# Ranking antibody variants against the BAG domain of mouse BAG4

The surface this antibody covers on the BAG domain of mouse BAG family molecular chaperone regulator 4 is made of two helical stretches and the loop between them. It mixes hydrophobic side chains with acidic and basic ones. Every structure here is a computational estimate, as is every gain, loss or tie, and none is a measurement.

Target sequence: SIKKIIHVLEKVQFLEQEVEEFVGKKTDKAYWLLEEMLTKELLELDSVETGGQDSVRQARKEAVCKIQAILEKLEKKG

Starting Fv, heavy and light variable domains: VH: QVQLQESGPGLVKPSETLSLTCTVSGFSLSTFNLHWVRQAPGKGLEWLGVIDTFGRLYYNTPFTSRLTISVDTSKNQFSLKLSSVTAADTAVYYCARSLVTGIDHWGQGTLVTVSS VL: EIVLTQSPDFQSVTPKEKVTITCRASQSVVSILHWYQQKPDQSPKLLIKHASILQSGIPSRFSGSGSGTDFTLTINSLEAEDAATYYCQQDHFLLDTFGQGTKLEIK

Modelled complex:
């Protein structure tokens, strides 16, 4: 469970850098690819079972919030 | 440390299938787009195709009938098959990766010669 | 089909000079154009992403500019180690394209 969240965050770290460097419009390939990839990671987090563990639930919540913030930043740049 | 390494036969006979494998380490195959690019001796870079992180395949137009790209995540490998080769397919073949756009890491390349 | 045409095909240059290489796209690629350096017997290396974003570890004498169809790679104060072939590449469309290459040699 925690391993899956960490794996997601590693991918998200790469994607965050791409969003920071993004220049273009919402109709560009780079824009919709970034949106697709970040959305895929949100879906991966939805599948994480917490097993009633507060540490797993908190880690998942923080990862979701991070991805949502990155998506918001991407939206503002497009 | 990110590494991509091409392997396969260095000599292939005309009309046969060229088959190469790229073994990766230091990154997950599921995170990056996976490319094959070639370079004939003394010539420029020619993009062959890509498999994206969703499994979608895009092949350069001249190769659509002959090229197959596949992934084996259990072995950390992705592969190239190019059927019905001729001398024109003699080249250095590179495997490579990209996250969204821009190819940020390349293998060292492997020369494949098509000759009788 | 997107064609990238580089100019010049070949240039013999003197160290410390400024070098300019151009890439023209047959259709707009917005800013989704990248530059690679390939030294003899080596794999290509990404220098500049998205027309102007210098990649980590690449010397600051390299810079890029342009958008749409006209792009430029500039080397300010050329060094001997910069002798190489330079390629532009677009992946704005589903099928990637490379330019034909520009070979730089030291006089």
């Amino acid at each position: 469970s925690i391993k899956k969240i960490i794996h997601v965050l590693e991918k998200v770290q790469f994607l965050e850098q791409e969003v920071e460097e993004f220049v273009g419009k919402k109709t560009d390939k780079a824009y919709w690819l970034l949106e697709e990839m970040l959305t895929k990671e949100l879906l991966e987090l939805d599948s994480v079972e917490t097993g009633g563990q507060d540490s797993v639930r908190q880690a998942r919540k923080e990862a979701v919030c991070k991805i949502q913030a990155i998506l918001e930043k991407l939206e503002k740049k497009g | 440390q990110v590494q991509l390494q091409e392997s396969g036969p260095g000599l292939v006979k005309p009309s046969e299938t060229l088959s190469l494998t790229c073994t990766v380490s230091g990154f997950s195959l599921s995170t990056f787009n996976l490319h094959w690019v070639r370079q004939a001796p003394g010539k420029g870079l020619e993009w062959l195709g890509v498999i994206d992180t969703f499994g979608r395949l895009y092949y350069n137009t001249p190769f659509t009938s002959r090229l197959t790209i596949s992934v084996d995540t259990s072995k950390n490998q992705f592969s190239l098959k190019l059927s019905s080769v001729t001398a024109a397919d003699t080249a250095v073949y590179y495997c490579a990766r990209s996250l969204v756009t821009g190819i940020d890491h390349w293998g060292q390349g492997t020369l494949v010669t098509v000759s009788s | 089909e997107i064609v990238l045409t580089q100019s010049p095909d070949f240039q013999s240059v003197t160290p410390k000079e400024k070098v300019t290489i151009t890439c023209r796209a047959s259709q707009s690629v917005v800013s989704i154009l990248h530059w690679y350096q390939q030294k003899p017997d080596q794999s290509p290396k990404l220098l500049i992403k998205h027309a102007s974003i210098l990649q980590s570890g690449i010397p600051s004498r390299f810079s890029g500019s342009g958008s749409g169809t006209d792009f430029t790679l500039t080397i300010n104060s050329l060094e001997a180690e910069d002798a190489a072939t330079y390629y532009c590449q677009q992946d704005h469309f589903l099928l990637d394209t490379f330019g034909q290459g520009t070979k730089l040699e030291i006089k």

Numbering runs sequentially along each chain, not by an antibody scheme. Each design is built on, and compared with, the best one so far, which I call the reference. The first reference is the starting Fv, which cannot be placed on the target with confidence.

## Heavy CDR-H1, CDR-H2 and the light framework

Heavy S28T with light K49N leaves the antibody a weaker predicted binder. The first mutation adds a methyl group in CDR-H1, and the second removes a positive charge from the light framework. Neither this design nor the reference has a reliable pose, so contacts cannot explain the loss, and the blame cannot be divided.

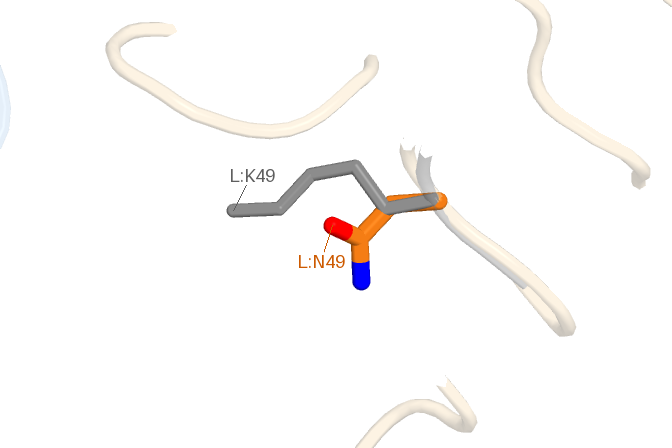
Light K49N, with the old binder overlaid on the new pose, shows the old side chain in gray and the new in orange, while target residues, blue in these close-ups, are too distant to draw. Throughout, dashed lines are the polar contacts of just the one model drawn; the text follows the consensus of the predictions, so the two can differ.

The modeled complex suggests that heavy T53E, versus the reference, loosens binding. A small polar residue in CDR-H2 becomes longer and negatively charged. Either property might matter, but the antibody's placement is too uncertain to say.

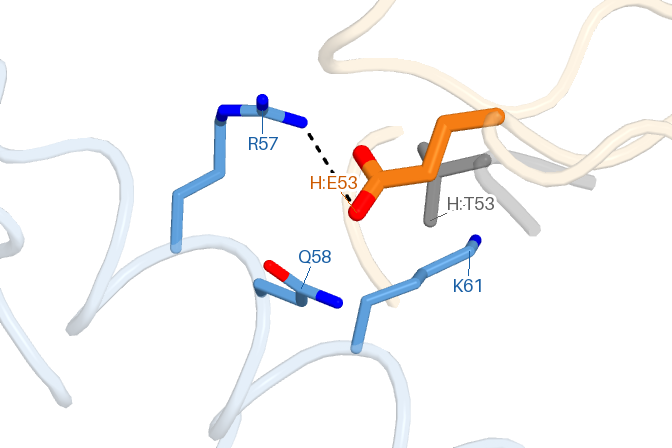
Heavy T53E, with the old binder overlaid on the new pose, is shown beside target Arg57, Gln58 and Lys61.

## Light CDR-L1 and CDR-L3

Light L94E is a loss for predicted binding. It trades a hydrophobic CDR-L3 side chain for a carboxylate, which is generally costly to bury. There is still no trustworthy pose to check that against, and the starting Fv remains the reference.

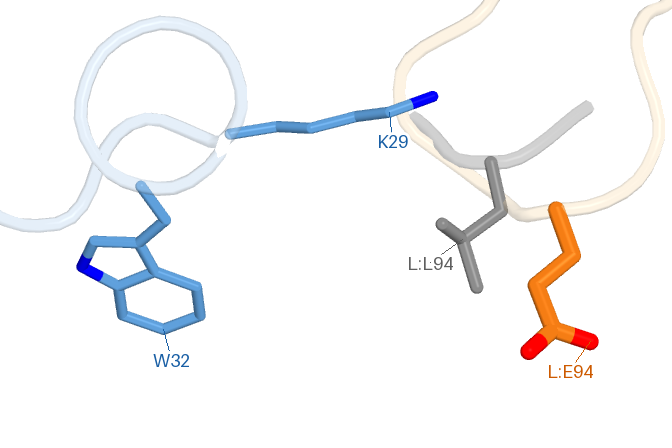
Light L94E is shown with target Lys29 and Trp32.

With light I32Y/F93G, predicted binding improves greatly, and the antibody now takes a well-defined pose. Light Tyr32 in CDR-L1 hydrogen-bonds to target Asp28 and lies against both Asp28 and Ala30. Light Gly93 in CDR-L3 makes a backbone hydrogen bond to target Lys29.

Tyrosine plausibly suits this junction of loop and helix because it offers a flat ring and a hydroxyl, whereas isoleucine has no side-chain hydrogen bond to give. The mutations arrive together, though, so neither can claim the gain alone. Both carry forward into the new reference.

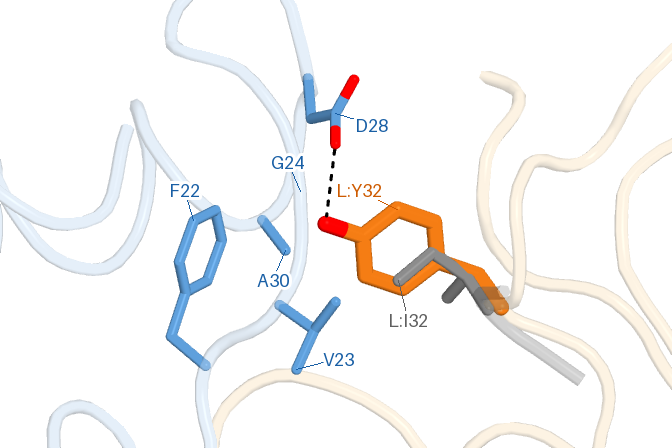
Light I32Y is shown with target Phe22, Val23, Gly24, Asp28 and Ala30.

## The heavy chain on the helices, the light chain by the loop

Swapping in heavy T31D is expected to leave the antibody about as good a binder as before. Heavy Thr31 in CDR-H1 rests against target Lys11. Aspartate keeps that contact and adds salt bridges to target Lys11 and Lys40, but it also sits near target Glu41, and several neighboring contacts rearrange. Repulsion and the cost of desolvating a charge may cancel the attraction. The mutation is not kept.

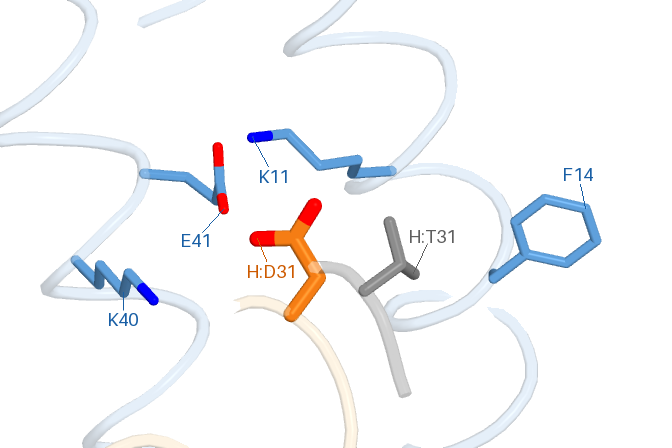
Heavy T31D is shown with target Lys11, Phe14, Lys40 and Glu41.

Heavy T53L leaves the antibody a slightly weaker predicted binder. The backbone hydrogen bond from heavy Thr53 to target Lys40 gives way to leucine packing against target Met37. Elsewhere, heavy Val100 reaches target Met37 and light His50 bonds to the backbone of target Glu21, while heavy Ser30 loses its hydrogen bond to target Lys11. The added contacts bring no net benefit, perhaps because leucine is a little bulky here.

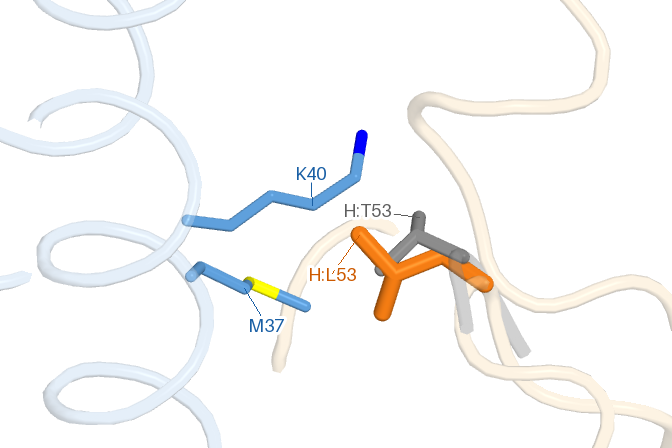
Heavy T53L is shown with target Met37 and Lys40.

The modeled complex suggests that light G93W leaves binding essentially unchanged. Tryptophan makes the same backbone hydrogen bond to target Lys29 as glycine. Its neighbors light His92 and Leu94 gain contact with target Asp28 and Lys29 respectively, while the heavy chain loses contacts with target Lys11 and Met37. The reference keeps glycine.

Since such a large ring is tolerated, removing bulk at light position 93 seems an unlikely explanation for the earlier jump. That points indirectly toward light Tyr32.

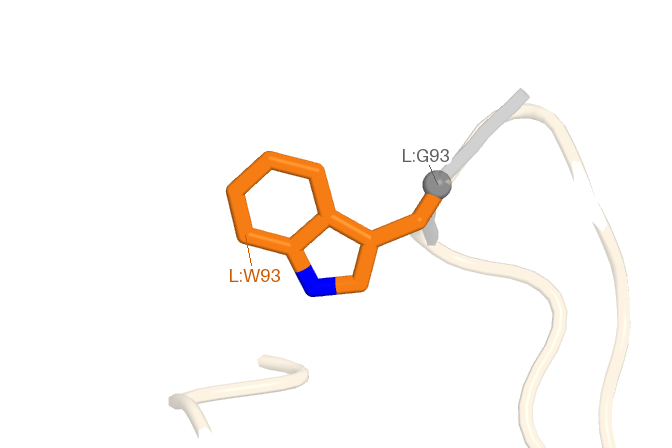
Light G93W is shown with no target residue near enough to draw.

Heavy R56K with light V30H is a large loss for predicted binding. In the reference, heavy Arg56 in CDR-H2 forms a salt bridge with target Glu36, and light Val30 in CDR-L1 just grazes target Asp28. After the mutations, the antibody can no longer be placed reliably. Lysine keeps the charge but lacks arginine's reach and forked hydrogen-bonding group, and histidine may crowd the target loop. Either or both could be responsible.

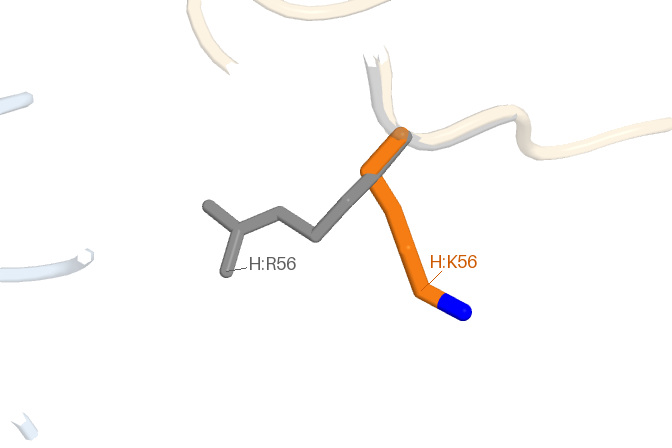
Heavy R56K is shown with the old binder overlaid on the new pose and no target residue in drawing range.

For heavy T31D with light G93T, predicted binding holds about level. Heavy Asp31 keeps its packing against target Lys11 and adds a salt bridge to it, again with target Glu41 close by. Light Thr93 preserves the backbone bond to target Lys29. This agrees with the single mutations at these positions, and the reference stays as it is.

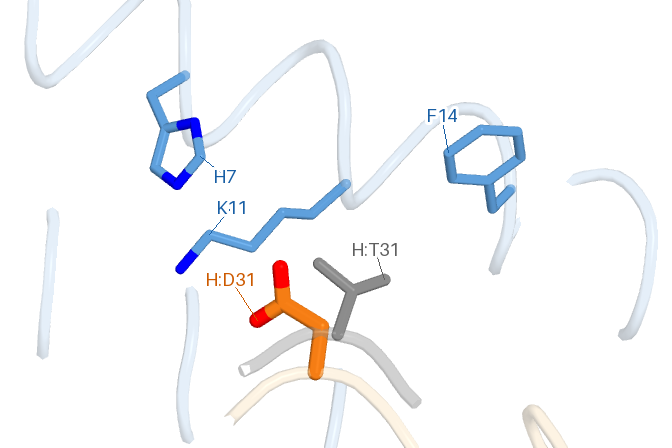
Heavy T31D is shown with target His7, Lys11 and Phe14.

Swapping in heavy F54K is predicted to make the antibody a far weaker binder. Heavy Phe54 in CDR-H2 lies across target Glu36, Met37 and Lys40, whereas lysine only brushes Glu36. A positive charge near a glutamate can look attractive on paper. However, the ring probably covers the methionine and the aliphatic stems of both charged residues, which a flexible lysine does poorly. As a single mutation, this is strong evidence that the position matters.

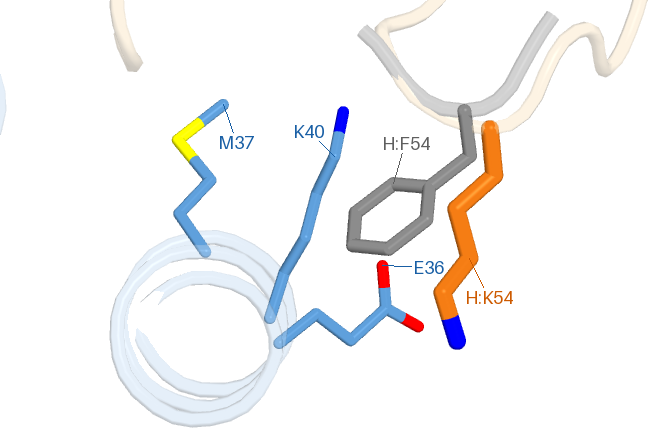
Heavy F54K is shown with target Glu36, Met37 and Lys40.

Heavy T53A leaves the antibody a slightly stronger predicted binder, and this design becomes the reference. Alanine gives up the backbone hydrogen bond to target Lys40 and makes only glancing contact with target Met37 and Lys40. Heavy Ser30 and Thr31 also lose their contacts with target Lys11, so the contacts do not explain the gain. A preference for a small residue beside heavy Phe54 would fit the results for glutamate, leucine and alanine alike.

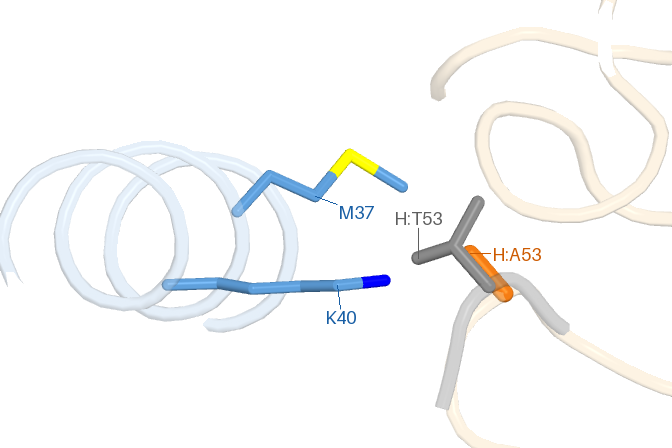
Heavy T53A is shown with target Met37 and Lys40.

## Around target Asp28 and Lys29

The modeled complex suggests that light V30S, versus the reference, tightens binding, and it is carried forward. Serine, like valine, only skims target Asp28, while on the other chain heavy Thr31 regains its packing against target Lys11. The local contacts say little about why. A small polar side chain may be more comfortable beside an aspartate than a hydrophobic one. That is compatible with the poor showing of the larger histidine, although that design also changes heavy Arg56.

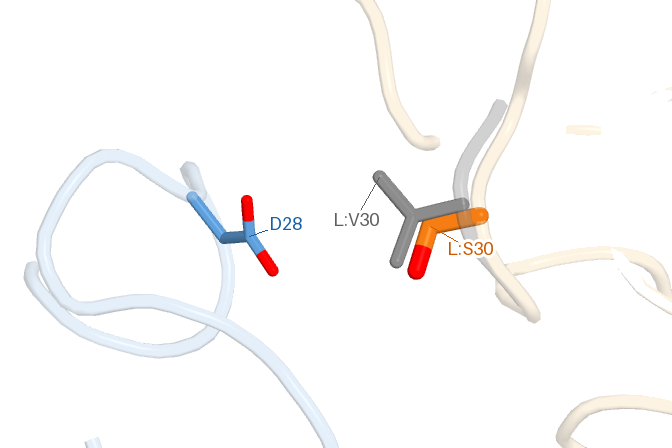
Light V30S is shown with target Asp28.

Light G93T, now on its own, is roughly neutral for predicted binding and is not kept. The backbone hydrogen bond to target Lys29 persists, and light Leu94 picks up contacts with target Lys29 and Trp32. Glycine, tryptophan and threonine perform alike, presumably because this position works through its main chain.

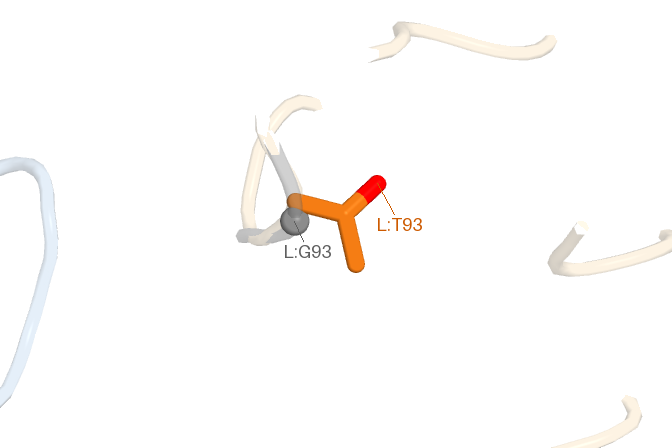
Light G93T is shown without target residues, none being close enough.

## The heavy CDRs around target Leu33

With heavy N33D/T101S, predicted binding worsens sharply. Heavy position 33 in CDR-H1 lightly touches target Leu33 and Met37 as either asparagine or aspartate. In CDR-H3, heavy Thr101 grazes target Ala30, while serine holds no consistent contact. Light His50 loses its bond to the backbone of target Val23, and new packing by heavy Phe32 and Leu99 does not compensate.

A charge next to hydrophobic side chains is a plausible cost, as is the missing threonine methyl, but this pair cannot separate them.

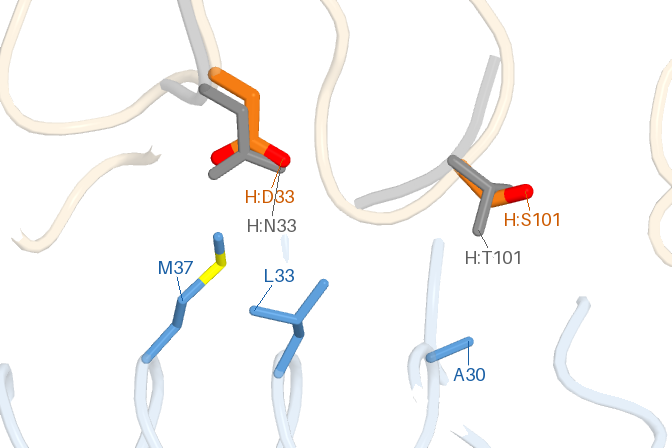
Heavy N33D/T101S is shown with target Ala30, Leu33 and Met37.

Swapping in heavy L57V is expected to give an about equally good binder. Neither side chain at this CDR-H2 position engages the target steadily, which probably explains the tie. The hydrogen bond to the backbone of target Val23 passes from light His50 to light Tyr32. The reference retains leucine.

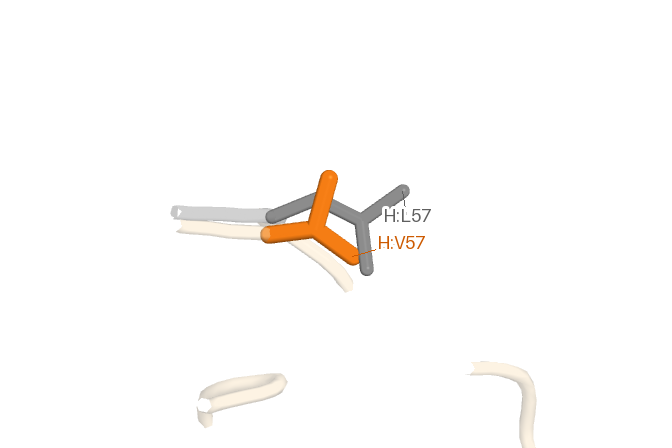
Heavy L57V is shown with no target residue near enough to include.

Heavy D52W/R56W leaves the antibody a much weaker predicted binder. Heavy Asp52 in CDR-H2 hardly reaches target Leu33, and tryptophan there packs against target Lys29 and Leu33. Heavy Trp56, however, loses both the arginine's salt bridge to target Glu36 and its packing against target Trp32. Heavy Phe54 also leaves target Met37 and Lys40 for Leu33. The two large rings seem to disrupt how CDR-H2 sits, though their separate effects are unknown.

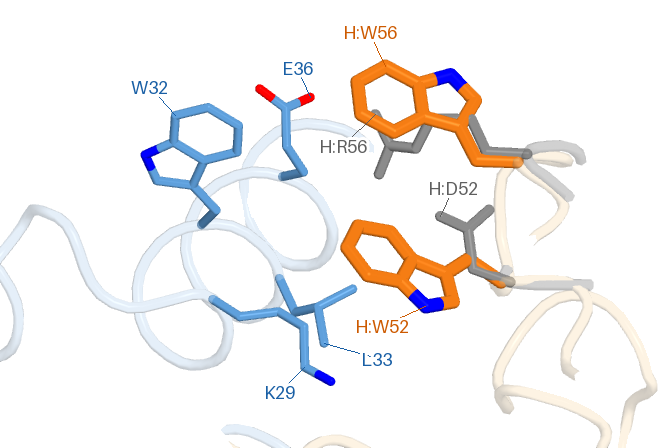
Heavy D52W/R56W is shown with target Lys29, Trp32, Leu33 and Glu36.

## The whole interface

The best design overall carries heavy T53A and light V30S/I32Y/F93G. It is predicted to bind far better than the start, with a confidently modeled interface.

Final sequence: VH: QVQLQESGPGLVKPSETLSLTCTVSGFSLSTFNLHWVRQAPGKGLEWLGVIDAFGRLYYNTPFTSRLTISVDTSKNQFSLKLSSVTAADTAVYYCARSLVTGIDHWGQGTLVTVSS VL: EIVLTQSPDFQSVTPKEKVTITCRASQSVSSYLHWYQQKPDQSPKLLIKHASILQSGIPSRFSGSGSGTDFTLTINSLEAEDAATYYCQQDHGLLDTFGQGTKLEIK

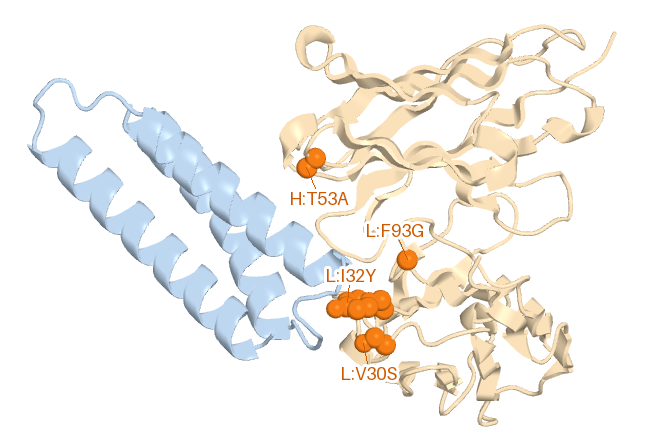
The whole final complex shows the target in pale blue, the binder in pale orange and the side chains that differ from the start as orange spheres.

Around the target loop, the predictions favor tyrosine at light position 32 against target Asp28 and Ala30, with a small polar serine at light position 30. Target Lys29 is held by backbone hydrogen bonds from light Asp91 and Gly93 and a salt bridge from light Asp96. On the adjoining helix, they favor an aromatic ring at heavy position 54 over target Met37, with a small neighbor at heavy position 53. Heavy Arg56 pairs with target Glu36 and looks worth keeping, although it is only changed in double mutants.

On the other helix, the model calls for hydrophobic cover and a positive charge. Heavy Leu99 lies against target Phe14, Leu15 and Glu18, heavy Val100 spans target Glu18, Ala30 and Leu34, and light Lys49 pairs with target Glu18 and Glu21. No single mutation tests these roles.

The predictions argue against lysine at heavy position 54 and larger residues at heavy position 53, and against the paired mutations heavy N33D/T101S and heavy D52W/R56W. The substitutions tried at heavy positions 31 and 57 and light position 93 make little difference. Overall, they favor preserving the aromatic contacts and existing charge pairs, with small residues alongside, over adding more charge or bulk.